The target is a DUF2750 domain-containing protein from Bacteroidota, possibly a single domain of it.

Target sequence: MLTSKQIDEILAKTPLKRYKYFMRTAVKEEQIWSLSNDEGWLLLDLASNQDKSAFAVFPHEEFAEIFHRQVGYEGFSAVPLDLYEFIEWLDGLEAEHIEVAVFPTPDLQSVVVRAAHLKDDFQAEFDKDKDENED

Starting nanobody, numbered sequentially along the chain: QVQLVESGGGLVQAGGSLRLSCAASGFTGGIITYAWYRQAPGKEREWVAAILRINGKTKYADSVKGRFTISRDNAKNTVYLQMNSLKPEDTAVYYCYVLSPGQYWGQGTQVTVSA

A model of the two together, with the target as the first chain:
Amino acid sequence: MLTSKQIDEILAKTPLKRYKYFMRTAVKEEQIWSLSNDEGWLLLDLASNQDKSAFAVFPHEEFAEIFHRQVGYEGFSAVPLDLYEFIEWLDGLEAEHIEVAVFPTPDLQSVVVRAAHLKDDFQAEFDKDKDENED
Amino acid sequence: QVQLVESGGGLVQAGGSLRLSCAASGFTGGIITYAWYRQAPGKEREWVAAILRINGKTKYADSVKGRFTISRDNAKNTVYLQMNSLKPEDTAVYYCYVLSPGQYWGQGTQVTVSA
């Protein structure tokens, strides 16, 4: 469980540092968080392309809850997602031209990447663990 | 448990219209996207159009822009594809697709456009 001070320190990280924190946390916990309501999953309109939407992901429940409450997305709640199921879903997000907003903060700052890019980054993270475990 | 039931396919003359429907049921998680794909004989399946469940934003393949309209009825979990000004090149099996959170496919419905 994160303290209020830890939450503030993590939220103050740069978008790139939050991206790396998300990647490591997701692999460690084998879980990620997103936001949904009765109508569906939260999608953000982001500046990388005016016609594209982004699926928001978070490393911990607390950050998803902070995000939707402070931005003002009514009726949403944090939903845990199995990491390996999420990685399979990236193919569908890519096919449907939905990007991934990784660990956005309430000021709408985030690394936003193609779903295929994020999948490659997860594969690289797993391959790094294998290399480190070789004798 | 998850079911996608497509309807509305058939034979039509070039320049004609058809409306496809797909009723989605059995989804326990939120739906992200409804979409239509198509596959002509001997070709790879291609994306046609999509609509986001949450906000109704639409996107279209260049080959169908201005001729096809995707829409949805969230209360009925149903997606539609209105196809106008049909061309022989539109002949294909059309598949309903749902992203929620996994990928789900319908059985397909044949659309044949005669010259």

Every structure and every effect on binding described here is a computed prediction, not a measurement.

## Trial 1: K59Q

We begin in the nanobody's CDR2 with K59Q, and predicted binding is essentially unchanged. The lysine only grazes the target's D51, K52 and H97, and the glutamine is just as loosely placed near D51, E96 and H97. The charge seems to matter little here, and we keep the starting design as the parent.

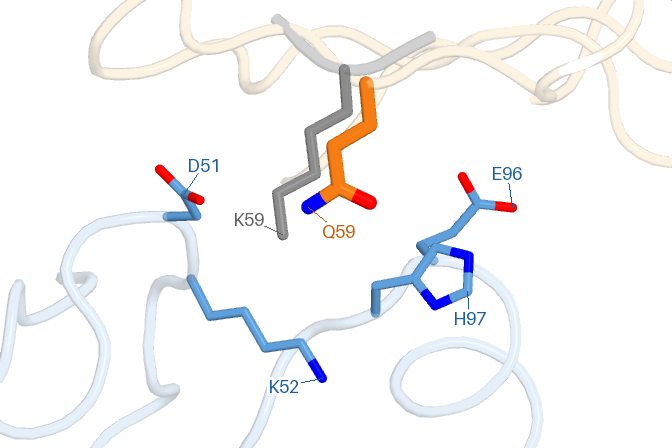
K59Q near target D51, K52, E96 and H97, with the old side chain in gray, the new one in orange and target residues in blue. The close-ups each come from a single predicted structure, whose polar contacts are dashed; the text counts only contacts that most of the models share.

## Trial 2: T33D

With T33D, in CDR1, predicted affinity increases sharply. Both threonine and aspartate rest against the target's E96, but aspartate brings like charges together, so this contact doesn't explain the gain. Elsewhere, the binder's I32 picks up target L43, and its L99 picks up target E96, which suggests a snugger overall fit. This becomes the parent.

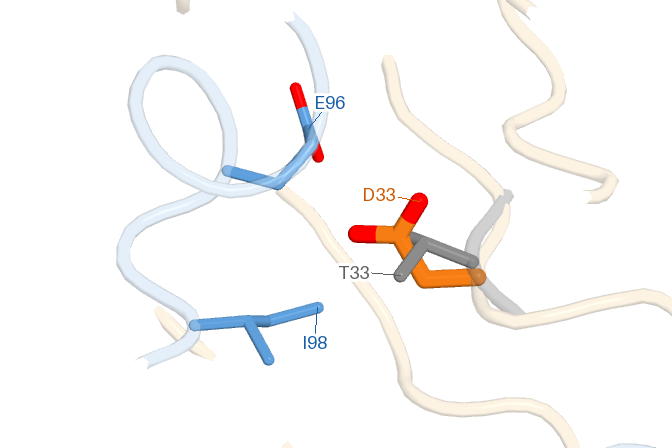
T33D beside target E96 and I98.

## Trial 3: I54P

Back in CDR2, the I54P variant is predicted to bind more weakly. Isoleucine lies across the target's E39, G40, L43 and F76, whereas proline holds on to L43 alone. Its compact ring probably cannot cover this partly hydrophobic patch, so I54 stays.

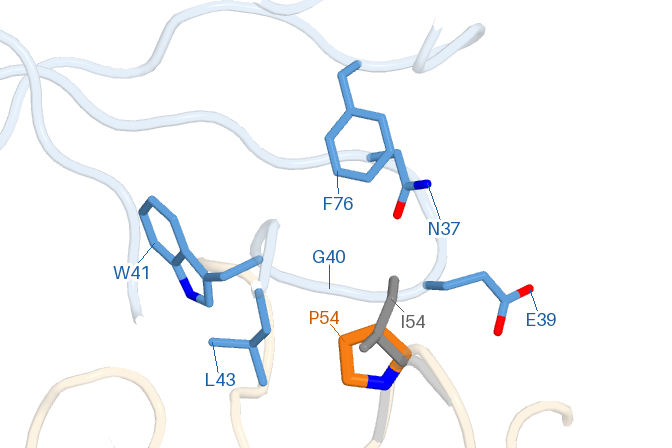
I54P with target N37, E39, G40, W41, L43 and F76.

## Trial 4: I31A

I31A shortens a CDR1 side chain, and predicted binding is much weaker. The isoleucine only brushes the target's E39, G40 and W41, yet with alanine the model cannot place the nanobody reliably. Such light contacts don't account for the loss; perhaps I31 supports the shape of its own loop.

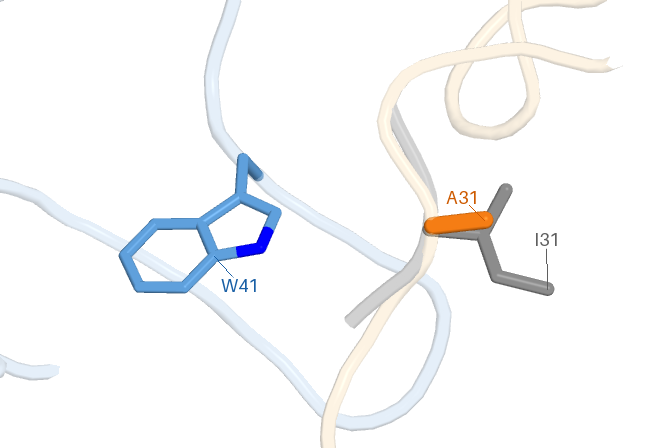
I31A next to target W41.

## Trial 5: Q103A

For Q103A, in CDR3, the predicted effect is strongly negative. Glutamine sits against the target's G92, where the absence of a side chain leaves the helix backbone exposed. Alanine makes no lasting contact with the target, presumably because it is too short to reach.

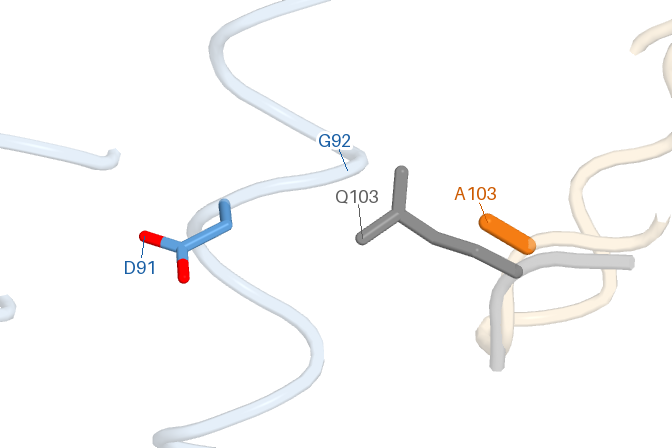
Q103A opposite target D91 and G92.

## Trial 6: G102M

One position earlier, G102M makes the nanobody far less likely to bind, by the model. Glycine just skims the target's W89, and methionine yields no dependable arrangement of the complex. There may be no room for a side chain, or CDR3 may need a backbone turn that glycine makes easily.

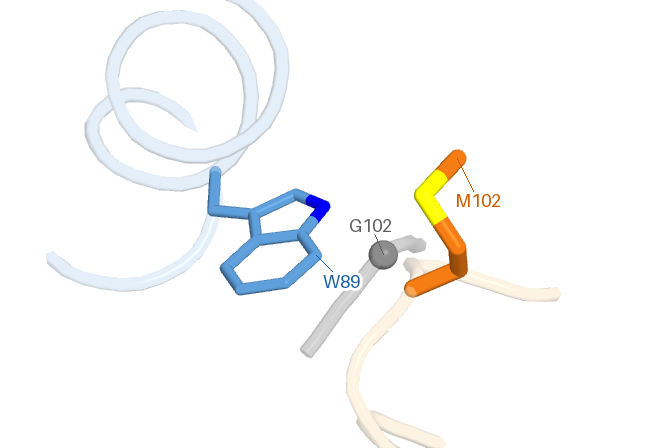
G102M laid onto the parent's pose, near target W89.

## Trial 7: L99I

Now take L99I, also in CDR3: predicted affinity decreases steeply. Leucine nestles against G92, L93 and E96 on the target's helix, while its isomer leaves the binding mode uncertain. Isoleucine is similarly hydrophobic but branches closer to the backbone, so shape appears to matter here.

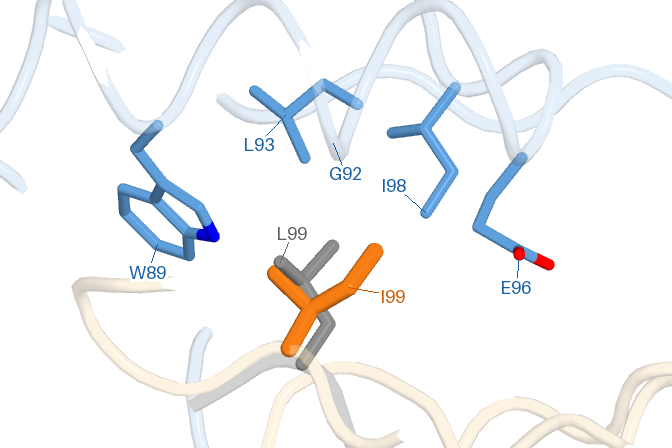
L99I among target W89, G92, L93, E96 and I98.

## Trial 8: I54D

We return to CDR2 with I54D, which is predicted to bind far more weakly. Isoleucine's contacts with target E39, G40, L43 and F76 give way to a complex the model cannot settle on. A carboxylate is a poor partner for hydrophobic side chains and a nearby glutamate. Together with proline, this points to a need for a sizeable nonpolar residue.

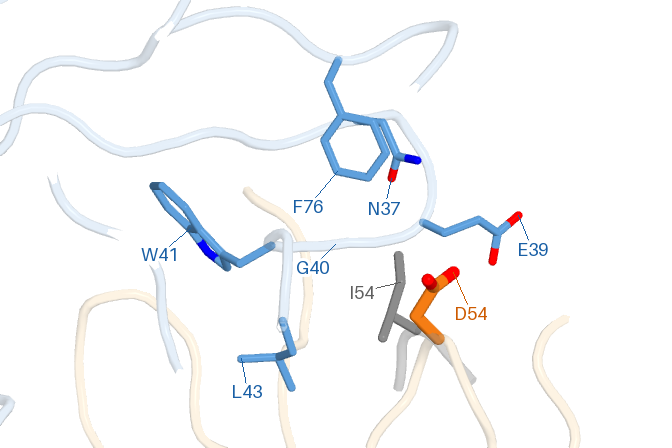
I54D laid onto the parent's pose, with target N37, E39, G40, W41, L43 and F76.

## Trial 9: Y97K

Y97K puts a positive charge in CDR3, and predicted binding is weaker. Tyrosine leans on the target's E96, and lysine forms a salt bridge with that same residue. An exposed ion pair competes with water, and it apparently offers less than the ring's packing does.

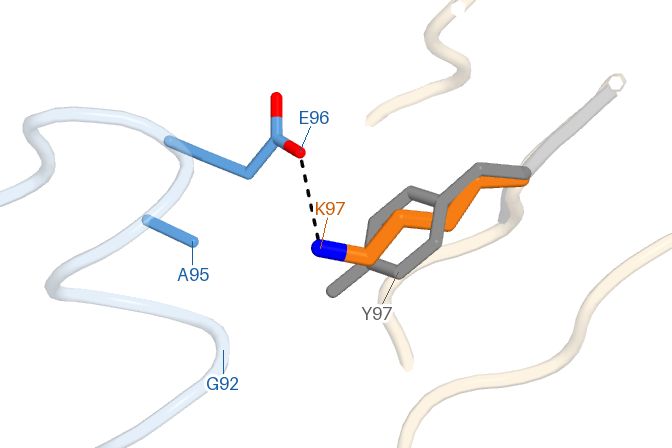
Y97K facing target G92, A95 and E96.

## Trial 10: Q103I

The predicted effect of Q103I, in CDR3, is again heavily negative. Isoleucine touches the target's G92 just as glutamine does, so the contacts leave the drop unexplained. Taken with alanine, it suggests that glutamine's length or polar tip counts for more than simply reaching the helix.

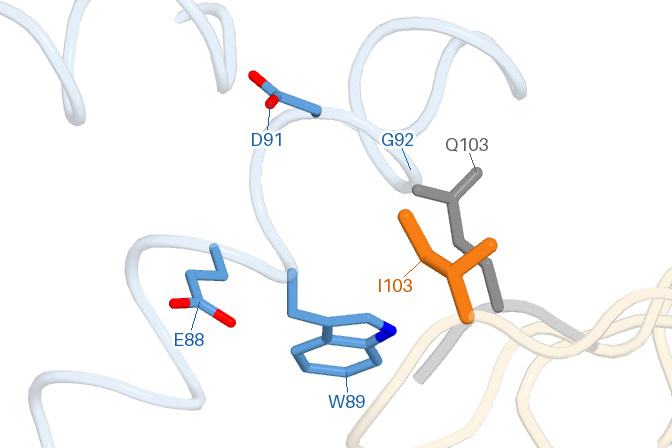
Q103I alongside target E88, W89, D91 and G92.

## Trial 11: L99R

With L99R, the design is much less likely to bind, by the model. Leucine's fit against target G92, L93 and E96 is replaced by no trustworthy pose at all, even though arginine could in principle pair with E96. Since isoleucine also fares badly, this CDR3 position seems to need leucine's particular size and shape.

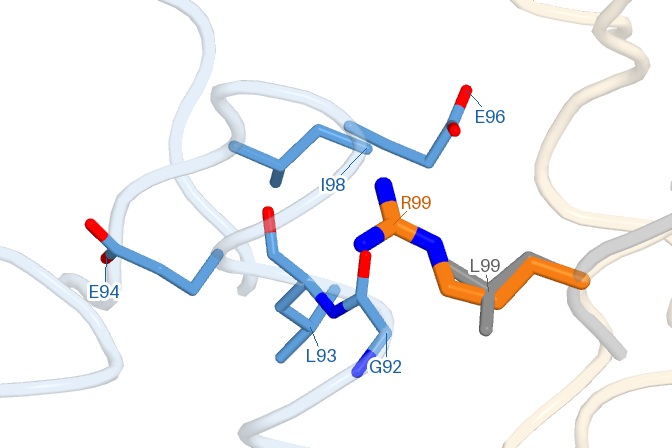
L99R laid onto the parent's pose, with target G92, L93, E94, E96 and I98.

## Trial 12: R53V

R53V, in CDR2, gives a nanobody that is predicted to bind more tightly. Arginine donates a hydrogen bond to the backbone of the target's E39. Valine rests against E39 instead, while the neighboring binder residue I54 loses touch with it. A compact side chain may cost less to hold in place than a long, flexible one. We carry V53 forward with D33.

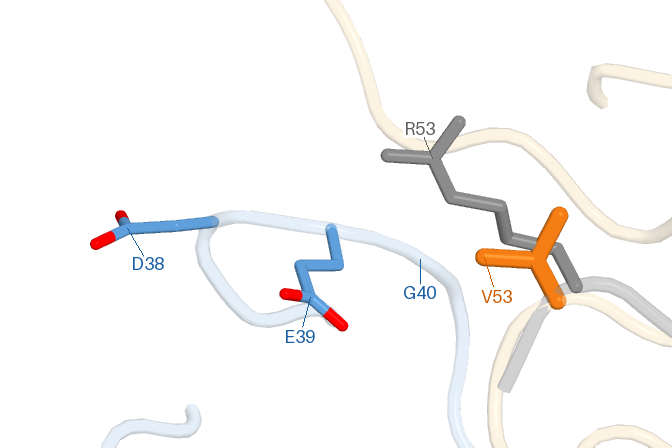
R53V beside target D38, E39 and G40.

## Trial 13: Y97W

When we enlarge the CDR3 ring with Y97W, predicted affinity decreases markedly. Tyrosine lies against the target's E96, but tryptophan leaves the model without a convincing complex. Being aromatic is evidently not enough, and the bulkier ring may not fit.

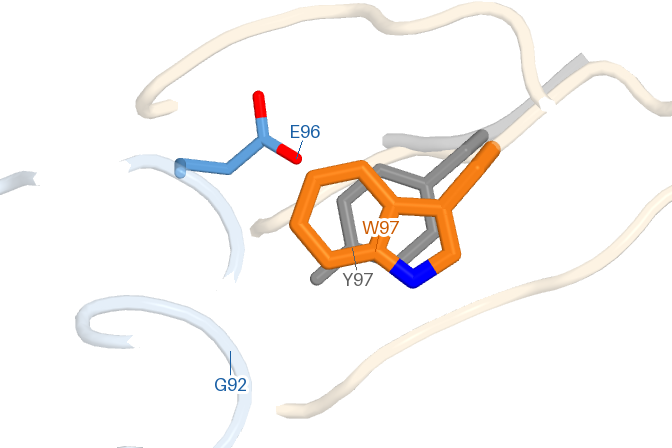
Y97W near target G92 and E96.

## Trial 14: G29R

G29R adds a long side chain to CDR1, and predicted binding is stronger. Glycine has no persistent contact with the target, whereas arginine reaches E85 on the helix and forms a salt bridge. The likely benefit is a new interaction with no side-chain packing given up. R29 joins D33 and V53 in the parent.

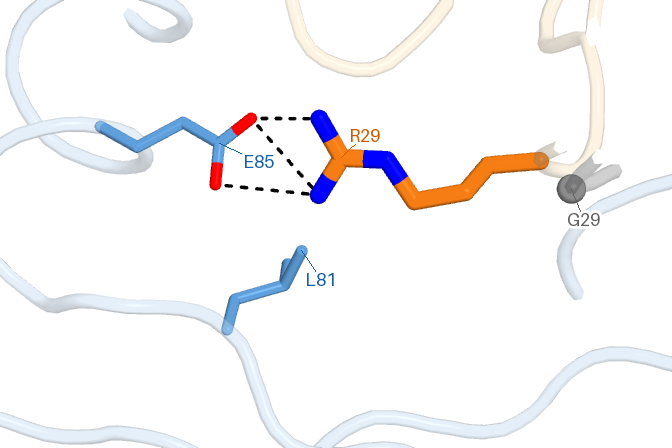
G29R with target L81 and E85.

## Trial 15: P101R

For P101R, in CDR3, the predicted effect is negative. Proline sits against the target's W41 and W89, and arginine makes only glancing contact with those rings and with P80, L81 and E85. The salt bridge from binder R29 to target E85 also disappears. Both losses plausibly contribute, so we keep the proline.

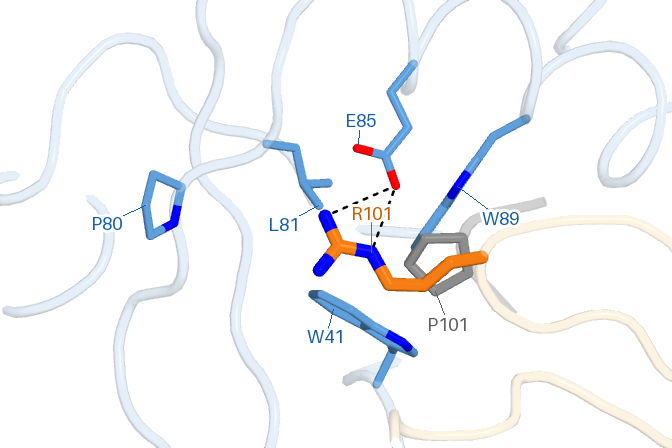
P101R among target W41, P80, L81, E85 and W89.

## Trial 16: Y97E

Y97E makes this CDR3 position acidic, and predicted binding is far weaker. Tyrosine's packing on the target's E96 becomes a close approach of like charges. Binder G102 gains a backbone hydrogen bond to target W89, but binder W47 loses its hydrogen bond to E96, and binder I54 slips off target G40 and W41. Repulsion probably contributes, though the lysine and tryptophan results suggest that tyrosine's fit matters in itself.

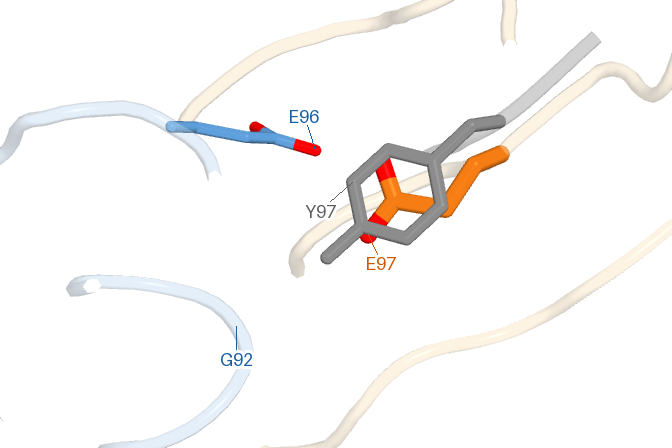
Y97E opposite target G92 and E96.

## What the predictions favor

The best design overall carries G29R, T33D and R53V. It has a confidently modelled interface and is predicted to bind far more tightly than the starting nanobody.

Final sequence: QVQLVESGGGLVQAGGSLRLSCAASGFTRGIIDYAWYRQAPGKEREWVAAILVINGKTKYADSVKGRFTISRDNAKNTVYLQMNSLKPEDTAVYYCYVLSPGQYWGQGTQVTVSA

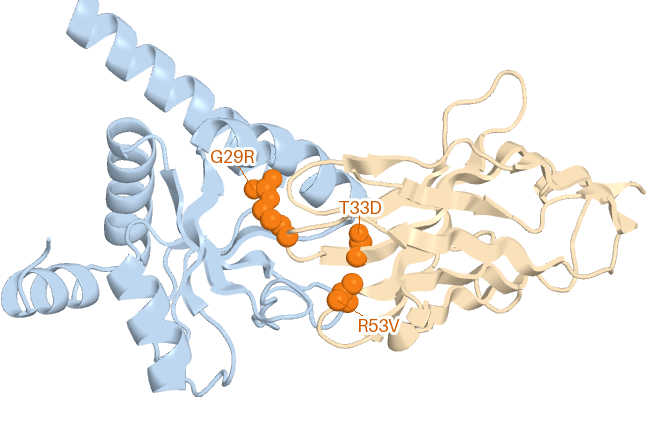
The whole final complex, with the target in pale blue, the binder in pale orange and the side chains that differ from the start as orange spheres.

So what does this target want? Along its helix from W89 to E96, the predictions favor a closely fitted CDR3: tyrosine at 97, leucine at 99, a proline at 101 against target W41 and W89, glycine at 102 and glutamine at 103. The binder's framework residues Y37 and W47 add hydrogen bonds to target E96, though neither is tested by mutation.

Around the target's loop from E39 to L43, the predictions favor nonpolar side chains: valine at binder position 53, isoleucine at 54, and isoleucine at 31 despite its light contact. Binder I32 and L52, also untested, fill out this surface.

Charge helps in specific places. Arginine at binder position 29 reaches target E85, and aspartate at 33 brings the one large predicted gain, despite sitting beside target E96. Position 59 accepts lysine or glutamine. What the predictions advise against is trading the fitted side chains at binder positions 54, 97, 99 and 101 for charged ones, adding bulk at 97 or 102, trimming 31 or 103, or assuming that a similar residue will fit as well.